Target, small ribosomal subunit protein bS20 from Listeria: MPNIKSAIKRVKTTETRNSRNASQRTAMRTAVKKFEQAAENNADNAKELYVEASKKLDSAVNKGLLHKNNAARNKSRLAKKLAK

Starting binder, a nanobody (VHH): QVQLQESGGGLVQPGGSLRLSCAASGSISSIFMEGWYRQTPGNQRELVATIVDGVFIVYADSLKGRFTISRENAENTVYLQMNSLKPEDTAIYYCKYDDLRVKNGVADYWGQGTQVTVSS

Predicted complex (target, then binder):
């Protein structure tokens, strides 16, 4: 049955995509958390960490992991923590 | 280098309105944050309003609804419309531009300030 080889390939491709997506989501959440901690502590690098978190959110949108409206809402929430 | 010039301050009665302007000139790069702060003698400057990343507007909670920040894209000018002014709004208002230190190093730019006085 030629479908067995196709099914094995689909499982491998799905597992690779799932692992990559999980890693990208973790990187995004880590960047957001770093910014939030820096903003809470009034750290000098908070602005730079905002840019890093914003880039990860945009990257997630481009890769289909996050809707653009969700990314915009997250950036707005983070902007409030930066604007003091 | 960027130079900021504020205008529009003055004396006004309670309930009145003023519109502050901040024009940016010089070697203008991409601006990350632009906004208004105010200061009374003996106190730290406090946020009034800012535009973050060109689109996200943040107001101080106590001032929301009376003050509106906006920008004129063609002239690199940011405005603060102040309505329903109260004596407690008396302060020096400072314009701030904040460029982001991402790759090339950046400094905050402050205007010289414009006095707003609200008295009966």
């Amino acid at each position: 049955m030629p479908n067995i080889k196709s099914a094995i390939k689909r499982v491998k491709t799905t597992e690779t995509r799932n692992s990559r997506n999980a890693s990208q989501r973790t990187a995004m959440r880590t960047a957001v958390k770093k910014f939030e901690q820096a903003a809470e502590n009034n750290a000098d690098n908070a602005k730079e960490l905002y840019v890093e978190a914003s880039k990860k959110l945009d990257s997630a949108v481009n890769k289909g992991l996050l809707h653009k409206n969700n990314a915009a809402r997250n950036k707005s929430r983070l902007a409030k923590k930066l604007a003091k | 280098q960027v130079q900021l010039q504020e205008s529009g301050g003055g004396l006004v009665q309670p309930g009145g309105s003023l519109r502050l302007s901040c024009a940016a000139s010089g070697s203008i790069s991409s601006i990350f944050m632009e906004g208004w702060y105010r200061q009374t003698p003996g106190n730290q400057r406090e946020l009034v309003a800012t535009i973050v990343d060109g689109v996200f507007i943040v107001y101080a909670d106590s001032l929301k609804g009376r003050f509106t920040i906006s920008r004129e894209n063609a002239e690199n000018t940011v405005y603060l419309q102040m309505n329903s002014l109260k004596p407690e709004d008396t302060a020096i208002y400072y314009c701030k531009y904040d460029d982001l230190r991402v790759k090339n190093g950046v400094a905050d730019y402050w205007g010289q300030g414009t006095q707003v006085t609200v008295s009966s």

The site is a largely helical surface of the target, running over K47, E48, Y50, V51 and S54, then A72, K75, S76, A79, K80 and L82, and ending in the loop residues A83 and K84. Both chains are numbered sequentially, without an antibody scheme, and edits always refer to the binder. Every structure and outcome described here is a computational prediction, not a measurement.

## Mutant 1: V55->R

V55, in CDR2, has no stable contact with the target. Following V55->R, predicted binding is essentially unaltered, and the parent sequence stays. The arginine finds no partner either.

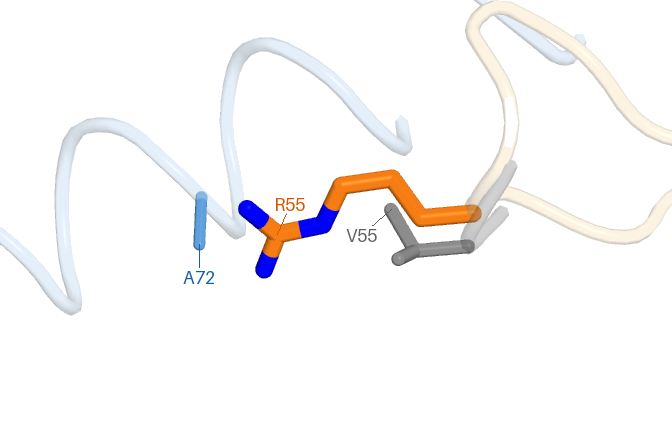
V55->R near target A72, with the old side chain gray, the new one orange and the target blue. Each close-up shows one of several predicted models, with close polar atoms joined by dashes; the description keeps to bonds found in a majority of the models.

## Mutant 2: F32->Y/F56->I/R101->P

F32 in CDR1 rests on target Y50 and L82, F56 in CDR2 covers target K75, S76 and A79, and R101 in CDR3 is free. Introducing these edits lowers predicted affinity. Y32 trades L82 for V51, I56 keeps the same partners, and P101 touches nothing. Weaker framework contact with target K84 may contribute, but no single edit can be blamed.

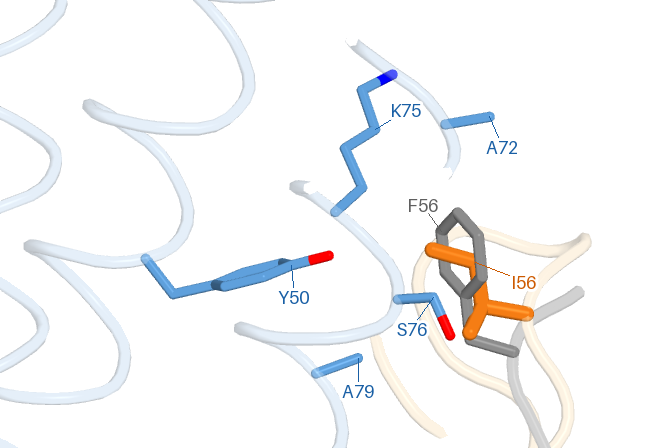
F56->I beside target K75, S76 and A79.

## Mutant 3: T50->I/F56->I/D108->Y

In CDR2, T50 meets target A83 and F56 spans K75, S76 and A79; in CDR3, D108 forms a salt bridge with target K47. Predicted binding strength seems level with the parent sequence, which is kept. I50 holds A83, I56 loses A79 and Y108 leaves K47. New packing elsewhere, including binder V58 on A79, may compensate.

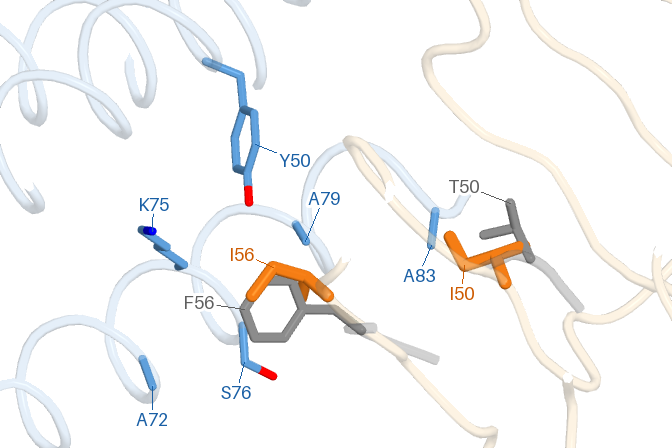
F56->I and T50->I with target K75, S76, A79 and A83.

## Mutant 4: D53->N

D53, in CDR2, only grazes target Y50. For this mutant, the computed strength of binding persists, and the edit is not adopted. Asparagine grazes Y50 too, suggesting that the charge matters little in this setting.

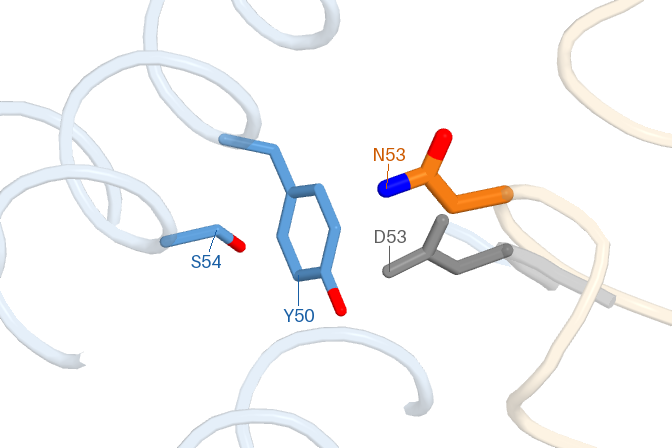
D53->N near target Y50 and S54.

## Mutant 5: V52->A/F56->H/D98->S

V52 in CDR2 lies on target A79, F56 on K75, S76 and A79, and D98 in CDR3 pairs with target K47. Following these edits, the target is expected to be bound about as well as by the parent sequence, which remains. A52 and H56 largely give up A79, while S98 hydrogen-bonds to K47. That bond, and a new one from binder D53 to target Y50, may offset the losses.

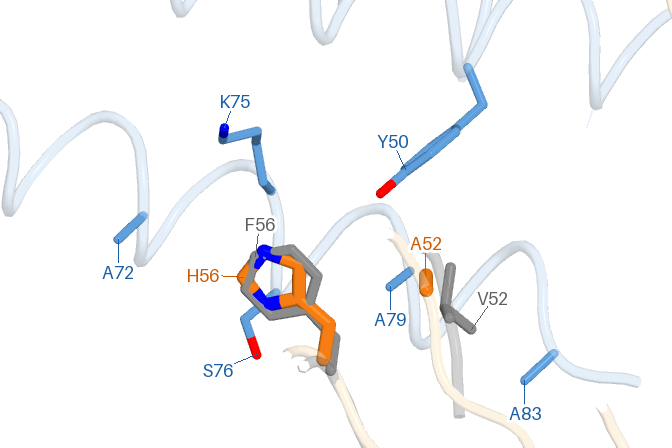
F56->H and V52->A with target Y50, K75, S76 and A79.

## Mutant 6: D108->E

D108 makes a salt bridge with target K47. If D108->E is engineered into the binder, the target is predicted to find it a tighter partner, and this becomes the parent sequence. Glutamate keeps the bridge, while binder F32, M33 and V52 gain contacts with target V51, K47 and Y50, respectively. The longer side chain may let the loops settle more closely, although similar gains appear in mutants that do not improve.

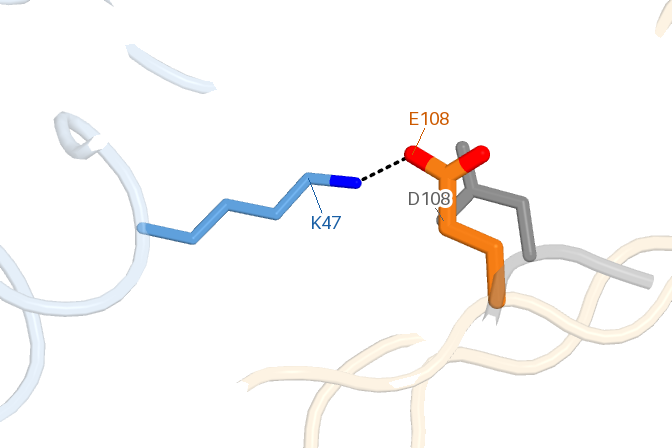
D108->E beside target K47.

## Mutant 7: F32->W/V52->T/D53->G

F32 now sits among target K47, Y50, V51 and L82, V52 touches Y50 and A79, and D53 brushes Y50 and S54. Following these edits, modelled binding is reduced. W32 and G53 make no lasting contact, and T52 keeps only Y50. Tryptophan may be too bulky here, though the other edits also remove contacts.

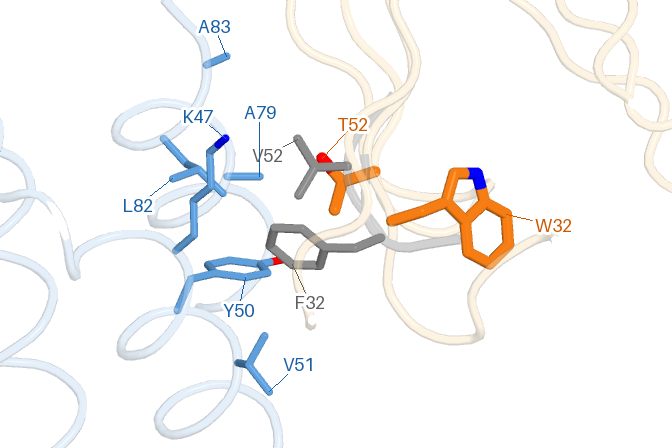
F32->W and V52->T with target K47, Y50, V51, A79 and L82.

## Mutant 8: F32->L/V55->R/V58->I

F32 contacts target K47, Y50, V51 and L82, V55 is free, and V58 in CDR2 lies against target K80 and A83. Introducing these edits raises predicted affinity, and all are carried into the new parent sequence. L32 keeps its partners except L82, I58 adds A79, and binder V106 gains a backbone hydrogen bond to target E48. R55 approaches the like-charged target K75 and changed little when tried alone, so better nonpolar fit at 32 or 58 is the likelier cause.

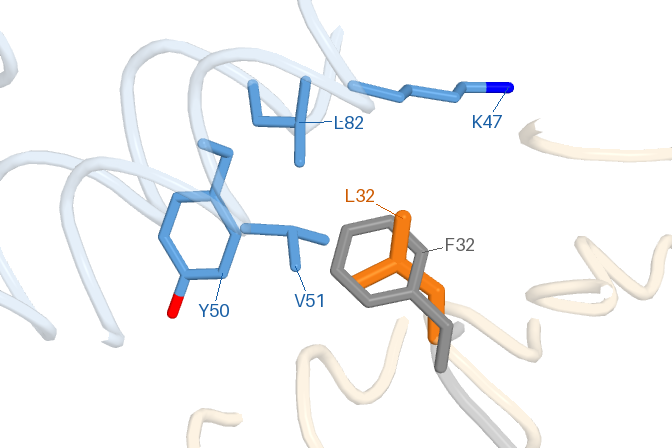
F32->L among target K47, Y50, V51 and L82.

## Mutant 9: V52->H/V106->I/A107->P

V52 touches target Y50 and A79. In CDR3, V106 lies on target K47 and E48, with its backbone bond to E48, and A107 is free. Predicted binding strength seems lower than for the parent sequence. H52 shifts from Y50 toward A83, I106 loses the bond, and P107 makes no contact. Binder M33 also leaves target L82 and A83, perhaps crowded out by the histidine.

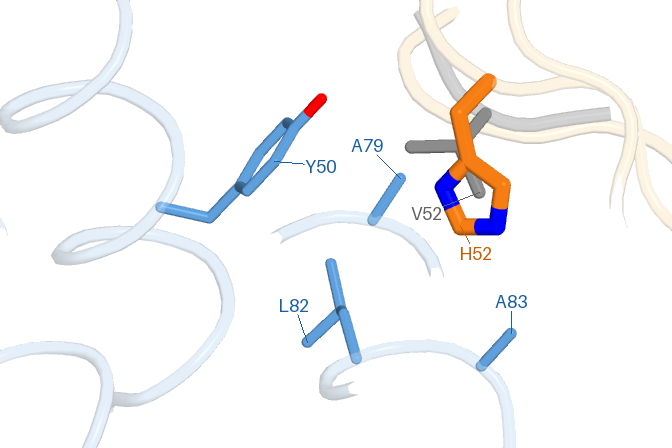
V52->H with target Y50, A79, L82 and A83.

## Mutant 10: I57->P/G105->R/V106->I

I57 in CDR2 has no partner, G105 in CDR3 skims target E48, and V106 holds K47 and E48. For this mutant, the predicted strength of binding holds, so the parent sequence stands. P57 and R105 stay off the target, and I106 packs without the backbone bond. Binder N104 gains a hydrogen bond to target K55, possibly in compensation.

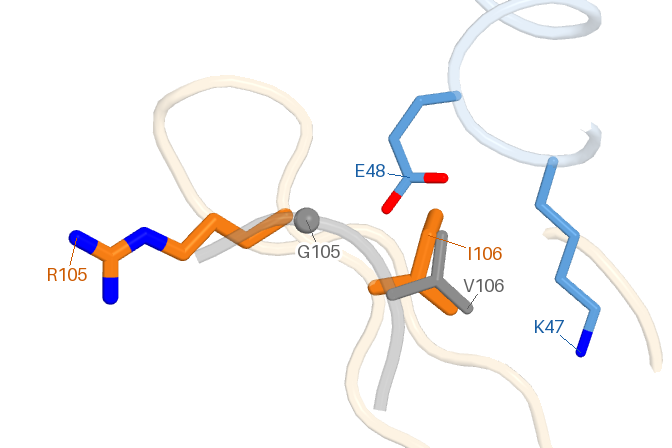
V106->I and G105->R near target K47 and E48.

## Mutant 11: L32->T/R55->E/F56->L

L32 rests on target K47, Y50 and V51, R55 is near K75, and F56 covers K75, S76 and A79. Following these edits, the target is expected to be bound far worse than by the parent sequence. The binder shifts position, T32 loses its contacts, L56 keeps only K75, and E55 forms no salt bridge. Shrinking two hydrophobic side chains together probably loosens the fit.

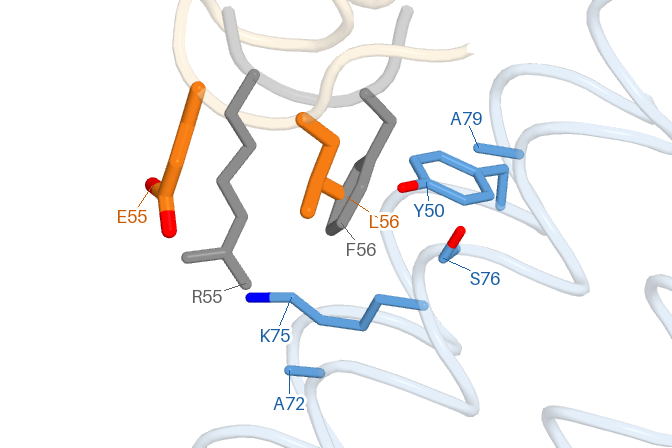
F56->L and R55->E with target K75, S76 and A79.

## Mutant 12: L32->K/D98->K/L100->R

L32 contacts target K47, Y50 and V51, D98 pairs with K47, and L100 in CDR3 leans on V51. With these edits, the target is predicted to find the binder a far looser partner. No reliable binding mode emerges. Positive charges placed near K47 and the nonpolar V51 plausibly bring both repulsion and a desolvation cost.

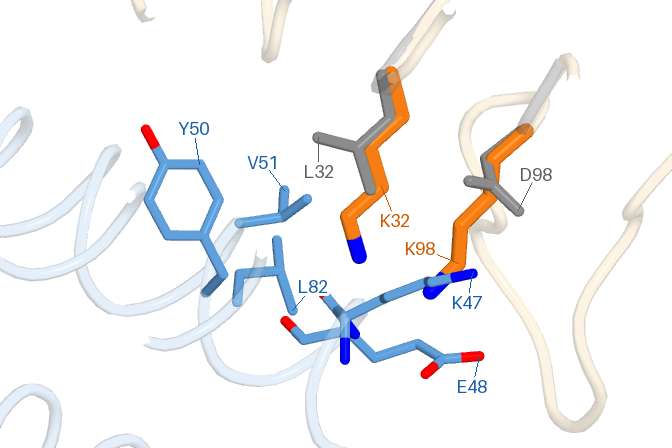
L32->K and D98->K laid onto the parent sequence's pose, near target K47, Y50 and V51.

## Mutant 13: M33->L

M33, in CDR1, reaches target L82 and A83. Following M33->L, predicted binding is reduced. Leucine retains only L82, suggesting that methionine's longer, unbranched chain is what spans both.

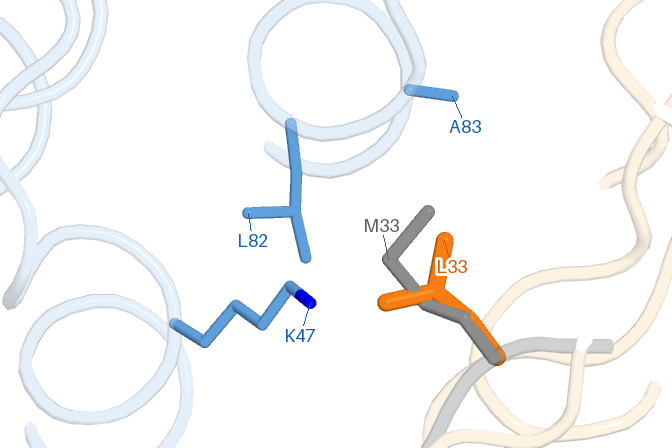
M33->L with target K47, L82 and A83.

## Mutant 14: D99->E

D99, in CDR3, does not engage the target. Introducing D99->E keeps predicted affinity about the same, and the parent sequence is retained. Glutamate likewise stays out of the interface.

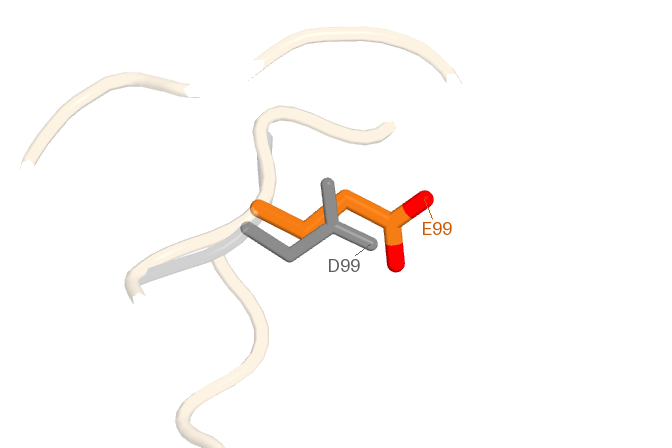
D99->E, with no target residue close enough to draw.

## Mutant 15: D53->G/F56->L/L100->V

D53 now lies against target Y50 and hydrogen-bonds to it, F56 covers K75, S76 and A79, and L100 touches V51. Predicted binding strength seems far lower than for the parent sequence. V100 keeps V51, but G53 loses Y50 and L56 holds only S76. The combined losses in CDR2 are the probable cause.

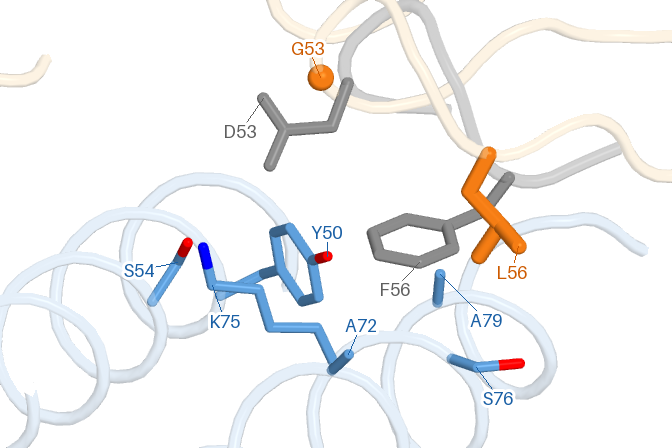
F56->L and D53->G with target Y50, K75, S76 and A79.

## Mutant 16: T50->W/D53->M/V106->Y

T50 meets target A83, D53 bonds to target Y50, and V106 holds K47 and E48. For this mutant, the computed strength of binding shrinks sharply. The binder cannot be placed with confidence, so any explanation is tentative: the large rings may not fit, and methionine cannot replace aspartate's hydrogen bond.

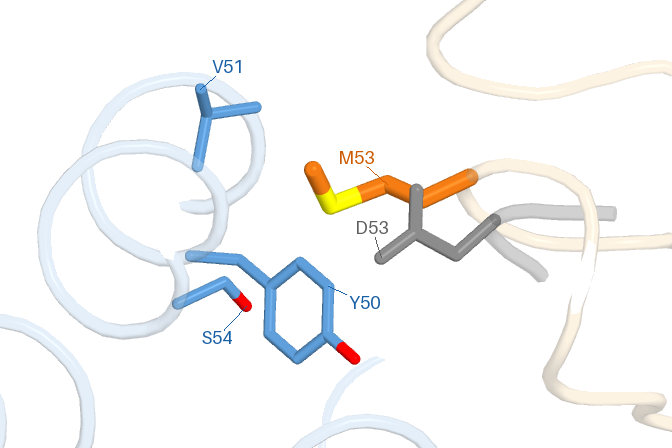
D53->M near target Y50, V51 and S54.

## Mutant 17: V106->I

V106 lies on target K47 and E48 and bonds to E48 through the backbone. Following V106->I, the target is expected to be bound about as well as by the parent sequence, which is unchanged. Isoleucine keeps the packing without the bond, so that bond appears dispensable.

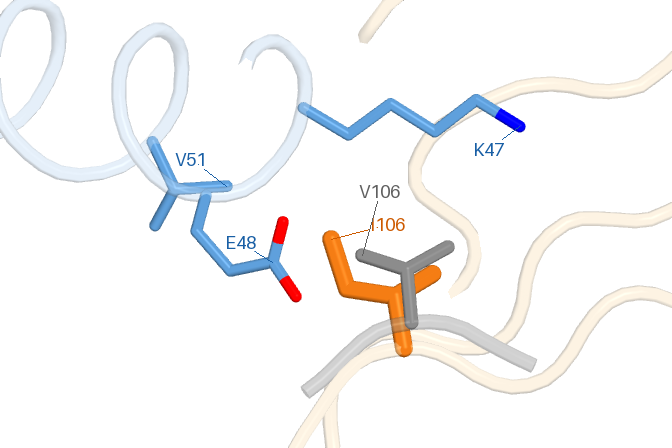
V106->I with target K47, E48 and V51.

## Mutant 18: D98->Y

D98 both packs against target K47 and forms a salt bridge with it. If D98->Y is engineered into the binder, the target is predicted to find it a looser partner. Tyrosine still touches K47, but the bridge is gone and binder V106 loses K47 and E48. Since serine was tolerated here in mutant 5, the ring's bulk may matter as well as the lost charge.

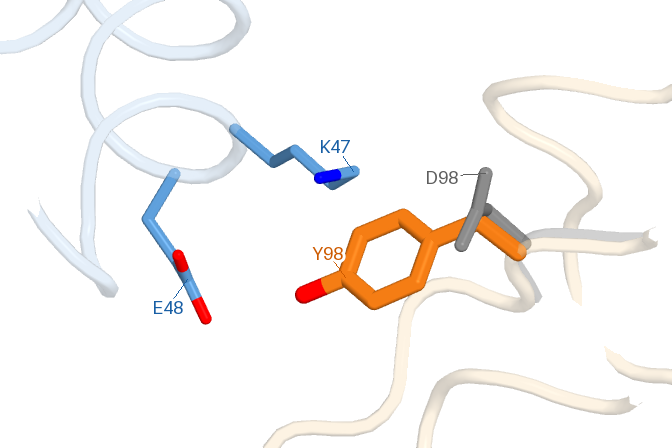
D98->Y beside target K47 and E48.

## The resulting design

The best design overall is mutant 8: QVQLQESGGGLVQPGGSLRLSCAASGSISSILMEGWYRQTPGNQRELVATIVDGRFIIYADSLKGRFTISRENAENTVYLQMNSLKPEDTAIYYCKYDDLRVKNGVAEYWGQGTQVTVSS

It carries F32->L/V55->R/V58->I/D108->E and is predicted to bind far better than the starting binder, with moderate confidence in the modelled interface. The salt bridge from E108 is not among its stable contacts, so the benefit of that edit remains partly unexplained.

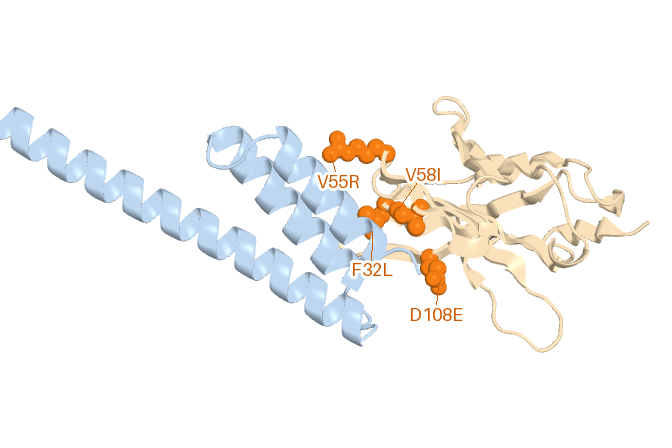
The final complex, with the target pale blue, the binder pale orange and the side chains that differ from the start as orange spheres.

The predictions favor a binder that covers the target's nonpolar patches with closely fitting side chains. Against target Y50 and V51, that means leucine at binder position 32, supported by an aliphatic residue at 100 and a small hydrogen-bonding residue such as aspartate at 53. Along target K75 to A83, it means methionine at 33, valine at 52, phenylalanine at 56 and isoleucine at 58, although isoleucine and histidine are tolerated at 56 in some combinations. Around target K47 and E48, the models favor aspartate or another small polar residue at 98, glutamate at 108, and valine or isoleucine at 106.

Leucine at 33 and tyrosine at 98 each weaken predicted binding on their own. Other warnings come only from combined edits: tryptophan at 32 or 50, glycine at 53, leucine at 56, and added positive charge facing target K47 and V51.